# Side-chain preferences of a minibinder for elongation factor 1 epsilon-1

The target is eukaryotic translation elongation factor 1 epsilon-1.

Target sequence: MAAAARPGVEELALLEKLLGLPRGNKYGVQGERKVPVLQTNNGPGLTGLMTIAAHLVKQAKKDQLLGSTAEEKAVVQQWLEYRVTQVDGGSSKEDTTTILKNLNIHLEDKVYLAGNTFTLADILMYYGLHHIMVDLTVQEKEKYLNVSRWFSHIQHYPGVRQHLSNVIFIKNRLYTNAH

Starting sequence of the 63-residue minibinder: QLFFFTEEQLEQLYDIAFIFLKKARRGESLEDFISELKKFGFDVDGEEFDVEEFLELIEEYLQ

In silico complex, binder last:
């Protein structure tokens, strides 16, 4: 599979479109890991997916995507850190199975990662997990039922998937055992 | 109250209806479900819309 030349920047372009932001932001990359950098007009650039994404949400005046209560804000921040440190595989050696298992436990009774509210956590985790979910077998999708349910819902959330491939779930088989 | 939804519309609702059915069984508020329906373009502001009846119809479909 061909990798994007600047995957963090391409993901931020998806986010800009989802947020309804006009084009005009200038992006670069930094270091061997190609960490995205947003160049600002009146200060130092913003470095890192988490920092830039939070800035874009505020730029779009959609601050509710960062969480409404102090508790929700903390949960959203924790999932953004999880995306960058665990899912993207920085210094962590956490494998795909651990990520899916932990998410599955967390999502057992939740529509979204922060509970009942769609947030930036759902967006960035969806984009970060897409390459994993594309490759799951039917049996693995059933094993991680709550992740599959969540991913399918976020995938159909207005404006989220865009040009990314649609991951297929066999819903009647998936939900029969959950009743 | 009767709702006529295509199979494709019901496929899109499966994921959230499953969680909100669990919440309804526990007696929790369904205001968040109503908000989600609006986001997906469903008109839920009619005088005869009953969210619990709607969830029951989706539950029967999920059988």

All structures and binding outcomes described here are computed predictions, not measurements.

## Binder helices 1 and 2

The first step makes the substitutions Ile19Gln and Phe20Tyr in helix 1 of the binder, and the result is inferior by the score to the starting design, which remains the running best. Both add polarity to hydrophobic positions, through an amide and a ring hydroxyl. Neither design can be placed reliably on the target, so contacts cannot explain the difference.

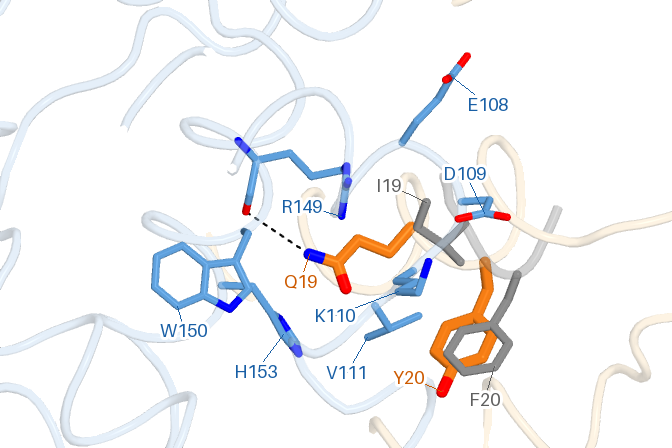
Ile19Gln and Phe20Tyr, with old side chains in gray, new ones in orange, and target residues including Asp109, Val111 and Arg149 in blue. Only one of the repeated predictions is pictured each time, with dashes for its possible hydrogen bonds; the text counts only contacts that most of the models share.

Step 2 pairs Glu11Lys in helix 1 with Lys39Tyr in helix 2, and the predicted effect is negative. One substitution reverses a charge, and the other exchanges a flexible cation for an aromatic ring. The binding mode is still uncertain, and the loss cannot be assigned to either.

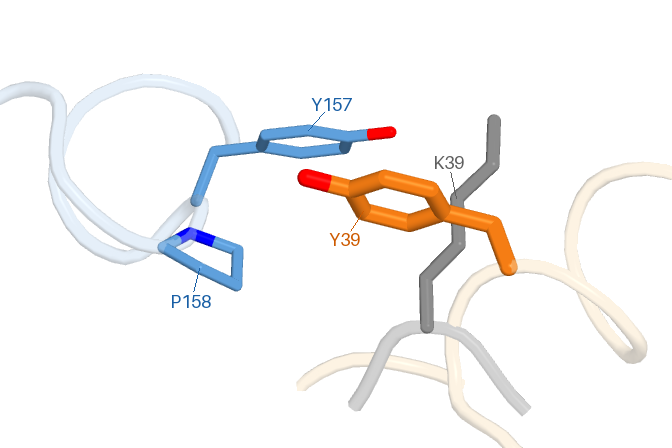
Lys39Tyr with target residues Tyr157 and Pro158.

In step 3, Ile19Glu and Lys23Thr give an inferior design by the score. These positions lie a turn apart in helix 1, so the pair makes one face more acidic. Threonine also suits a helix less well than lysine, although no dependable model of the complex shows whether either property matters.

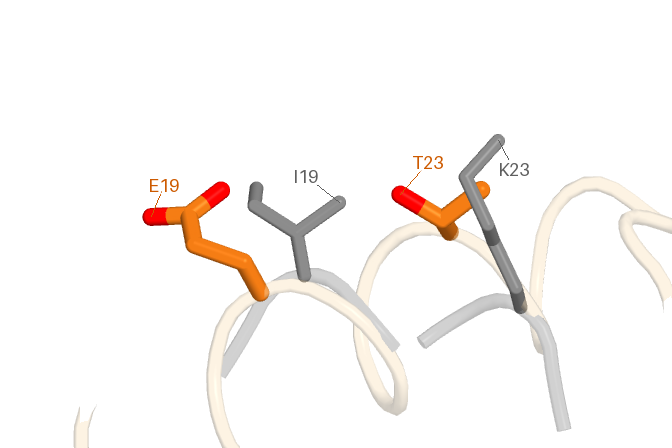
Ile19Glu and Lys23Thr, with the old binder superposed on the new pose and no target residue near enough to draw.

Step 4 introduces Asp15Trp and Ile19Trp in helix 1 and Lys39Phe in helix 2, with a negative predicted effect. Large rings can bury much surface when a matching site is available, but these leave the binder without a settled position on the target.

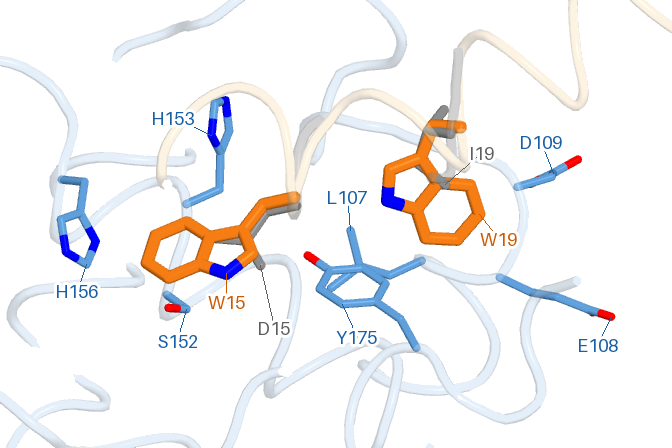
Asp15Trp and Ile19Trp with target residues including Asp109, Ser152, His153 and Tyr175.

## Along the surface of helix 1

Lys23Asn, made alone in step 5, is inferior by the score. As in step 3, a short neutral side chain replaces the lysine. Its reach, charge or helical preference may be useful, but the placement is too doubtful to distinguish these possibilities.

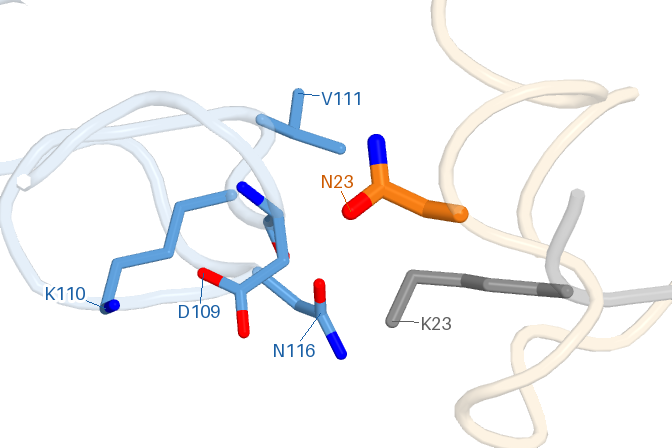
Lys23Asn with target residues Asp109, Lys110, Val111 and Asn116.

For the combination of Tyr14Arg, Asp15Met and Lys22Tyr in step 6, the predicted effect is negative. The substitutions remove an acid and effectively swap an aromatic ring and a positive charge across two turns of helix 1. The complex remains poorly defined, leaving the cause open.

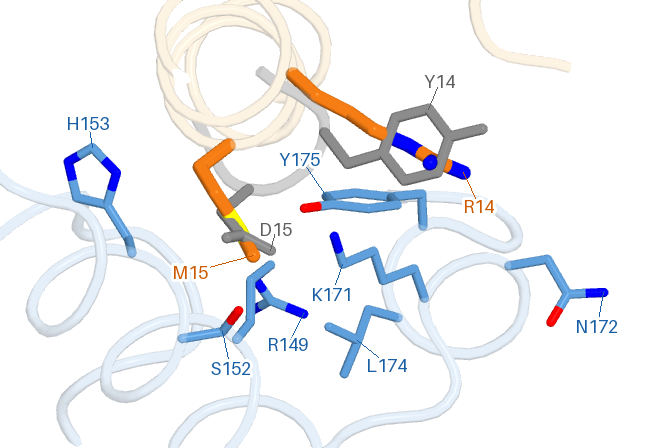
Tyr14Arg and Asp15Met with target residues including Arg149, Ser152, Lys171 and Tyr175.

Step 7 makes Ile19Gln by itself, and this variant is inferior by the score to the starting design, still the running best. It shows that glutamine is unfavorable here even without the Phe20Tyr of step 1. No trustworthy contacts are available, but a preference for an aliphatic residue would also fit the losses in the variants carrying glutamate or tryptophan at position 19.

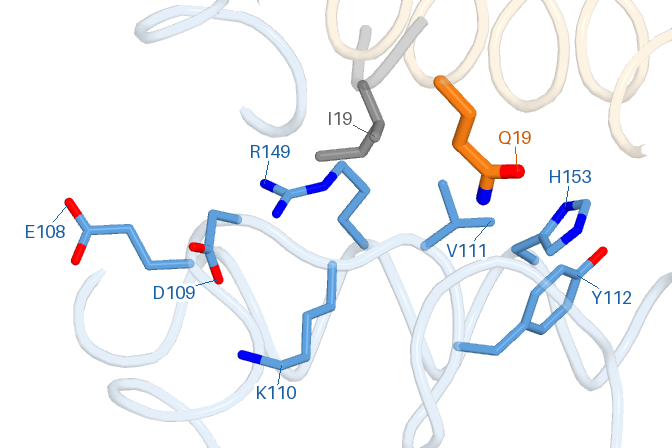
Ile19Gln with target residues including Asp109, Val111, Arg149 and His153.

Step 8 combines Gln9His and Phe20Trp, and the design is far superior by the score. The binder now adopts a well-defined position, with its Trp20 lying against target loop residues Val111 and Asn116, while its His9 makes no persistent contact.

An indole is broader than a phenyl ring and may better span the nonpolar valine and the flat asparagine amide. The tyrosine of step 1 is smaller too, though it came with the unfavorable Gln19. The contacts suggest Trp20 as the cause, but neither substitution is isolated. Both pass into the new running best.

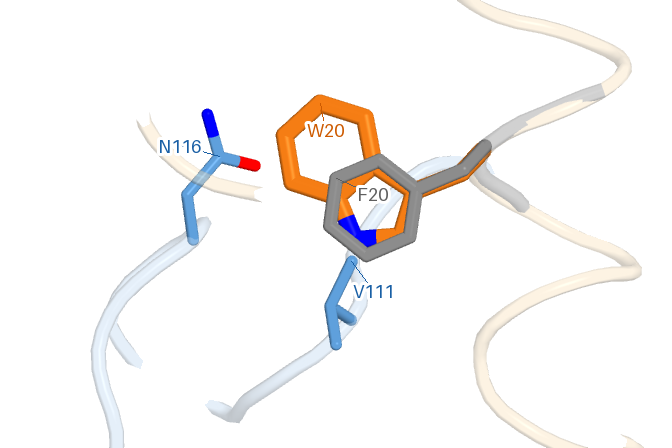
Phe20Trp with target residues Val111 and Asn116.

In step 9, Glu8Ser, early in helix 1, has a negative predicted effect and is discarded. Neither side chain engages the target consistently, yet binder Phe18 loses its packing against target Tyr175. The effect may be indirect, since glutamate favors helices more than serine does and can stabilize their amino-terminal turns.

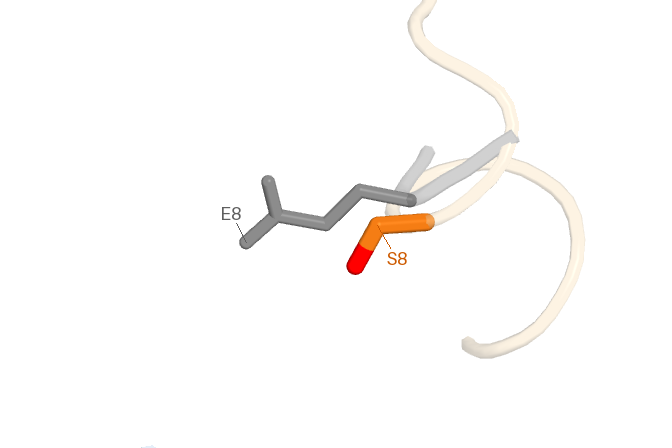
Glu8Ser, with no target residue close enough to be shown.

## Helix 2 and the early turns of helix 1

Step 10 brings together Gln12Ser in helix 1 and Glu36Asp and Lys39Val in helix 2, and the result is superior by the score. Binder Ser12, like the glutamine, only grazes target His153. Binder Asp36 keeps the hydrogen bond and packing that glutamate makes with target Tyr112, so the shorter acid still reaches.

The clearest change is at position 39. Where lysine merely brushes target Tyr157, valine rests against both Tyr157 and Pro158, and neighboring binder Phe40 gains contact with target His156. A compact nonpolar side chain plausibly suits these rings, whereas the tyrosine and phenylalanine tried earlier, in other combinations, may be too bulky. The individual contributions remain unresolved, and all three substitutions are carried forward.

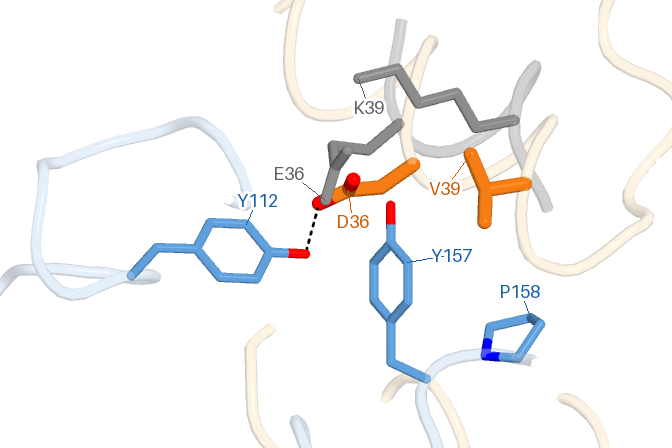
Glu36Asp and Lys39Val with target residues Tyr112, Tyr157 and Pro158.

The predicted effect of step 11, Glu11Asp in helix 1 with Glu59Ala in helix 3, is neutral, and the running best stands. The backbone hydrogen bond from binder residue 11 to target Lys171 gives way to a marginal contact, and residue 59 has no lasting partner in either form. Binder Asp15 loses packing with target Ser152 and His153, while binder Glu8 meets target His156 and binder Ser12 hydrogen-bonds to His153. These gains and losses may cancel.

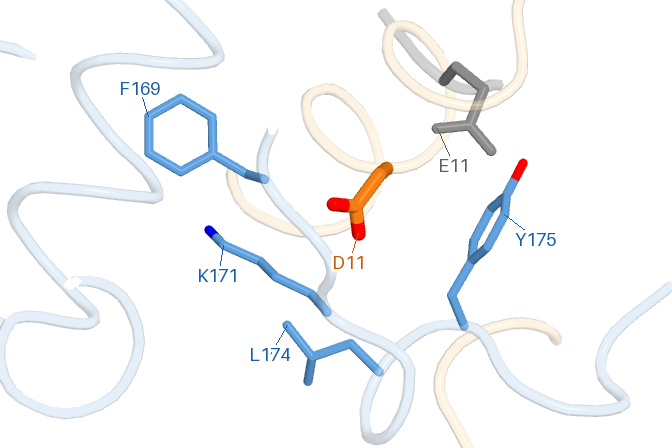
Glu11Asp with target residues Phe169, Lys171, Leu174 and Tyr175.

## The middle of helix 1 and its surroundings

Step 12 makes the single substitution Phe18Gln, and the predicted effect is large and positive. The phenylalanine lies against target Ala178, whereas the glutamine holds no stable contact, and the binder shifts on the target. Binder Glu8 and His9 now pack against target His156, and Glu8 hydrogen-bonds to target Asn166. In exchange, binder Asp15 gives up its hydrogen bond to target Ser152 and its packing with Ser152 and His153.

Here the gain belongs to one substitution, although the new side chain adds no contact of its own. The phenyl ring may hold helix 1 in a less favorable orientation, so that replacing it lets the early turns settle onto the target. This design becomes the running best.

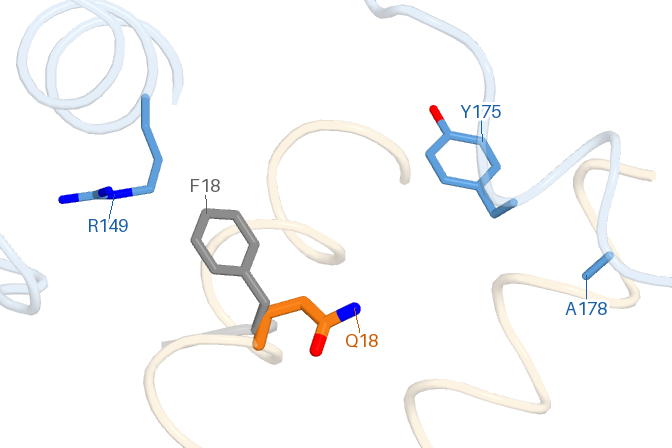
Phe18Gln with target residues Arg149, Tyr175 and Ala178.

With Ile19Val in helix 1 and Glu60Arg in helix 3, step 13 is about level by the score, and neither is kept. Valine preserves the isoleucine's packing against target Val111 and Arg149 but no longer reaches target Asp109. Binder Lys22 loses its salt bridge to Asp109, while binder Lys23 gains a hydrogen bond to that residue's backbone, perhaps in compensation. Position 60 has no regular target contact with either charge.

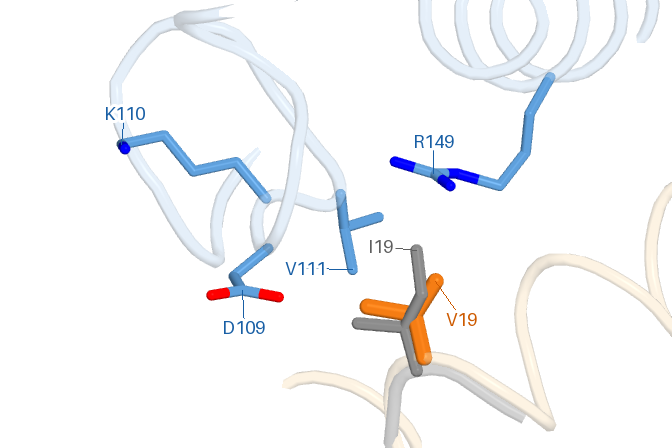
Ile19Val with target residues Asp109, Lys110, Val111 and Arg149.

Step 14 places Ile16Val, Asp32Asn and Glu60Arg in helices 1, 2 and 3, with a neutral predicted effect that leaves the running best unchanged. Binder Val16 retains target Val111 and His153 but loses Arg149, and binder Asn32 retains target Asn116 but loses Thr117. Position 60 again stays unengaged. A new hydrogen bond from binder Ser12 to the backbone of target His153 may offset the reduced packing.

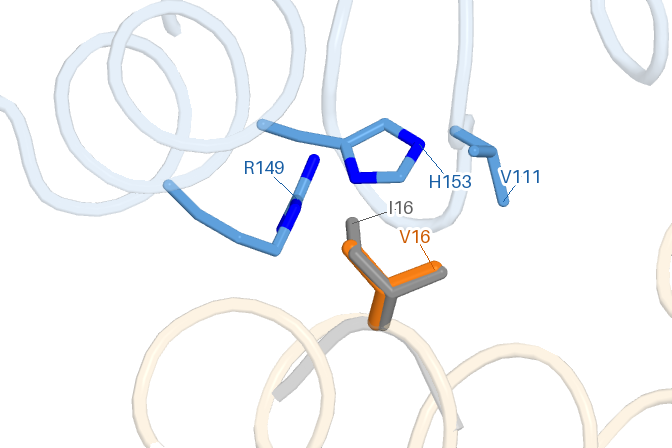
Ile16Val with target residues Val111, Arg149 and His153.

Ile16Val alone, in step 15, is comparable by the score to the running best and is not adopted. Contact with target Arg149 is again lost, and the bond from binder Ser12 to the target His153 backbone again appears. The packing against target Val111 and His153, which both branched residues provide, seems to be sufficient.

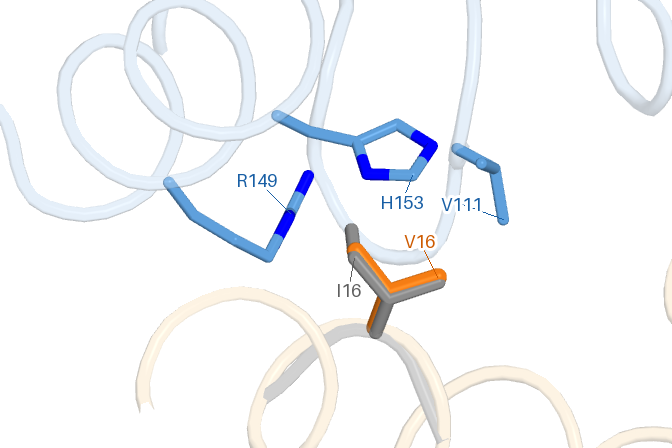
The single substitution Ile16Val with target residues Val111, Arg149 and His153.

Step 16 joins Ile19Val with Asp32Asn, and the predicted effect is neutral, so neither is carried forward. Binder Val19 keeps target Val111 and Arg149 without Asp109, and binder Asn32 keeps target Asn116 without Thr117. At target Asp109, a hydrogen bond from binder Lys23 to the backbone again replaces the salt bridge from binder Lys22. The lost contacts therefore appear dispensable or replaceable.

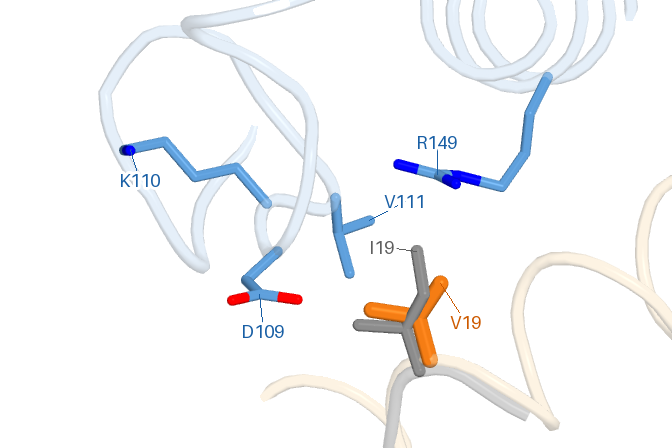
Ile19Val beside target residues Asp109, Lys110, Val111 and Arg149.

## The interface as a whole

The overall best design comes from step 12 and carries Gln9His, Gln12Ser, Phe18Gln, Phe20Trp, Glu36Asp and Lys39Val. It is far superior by the score to the starting design, and its interface is predicted with confidence.

Final sequence: QLFFFTEEHLESLYDIAQIWLKKARRGESLEDFISDLKVFGFDVDGEEFDVEEFLELIEEYLQ

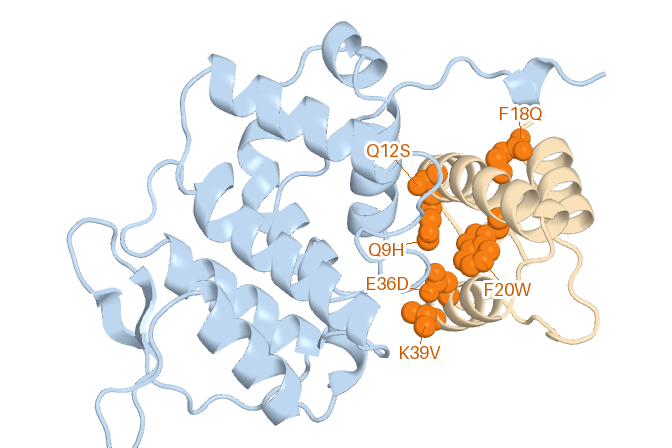
The whole final complex, with the target in pale blue, the binder in pale orange and side chains that differ from the start as orange spheres.

The predictions favor a hydrophobic core on binder helix 1. Branched aliphatic residues at positions 16 and 19 cover target Val111 and Arg149, with valine serving about as well as isoleucine at either one, and tryptophan at position 20 spans target Val111 and Asn116. On helix 2, compact Val39 and aromatic Phe40 meet target Tyr157 and Pro158, an acid at position 36 hydrogen-bonds to target Tyr112, and position 32 accepts aspartate or asparagine.

Polar residues surround this core in the model. Binder Glu8 and His9 lie against target His156, and binder Ser12 hydrogen-bonds to target Ser152. The binder's acids Glu11 and Asp15 pair with target Arg173 and Lys171, and its Lys22 and Lys23 reach target Asp109 and Asn116, respectively. Target Tyr175 is contacted by binder Tyr14, Glu59 and Leu62, whose separate importance is untested.

The predictions disfavor glutamine at binder position 19, asparagine at 23 and serine at 8, each tried alone in an earlier design. They also argue against adding aromatic bulk indiscriminately: a large ring fits at position 20, but at position 18 they strongly prefer a glutamine free of the target to a phenylalanine that touches it.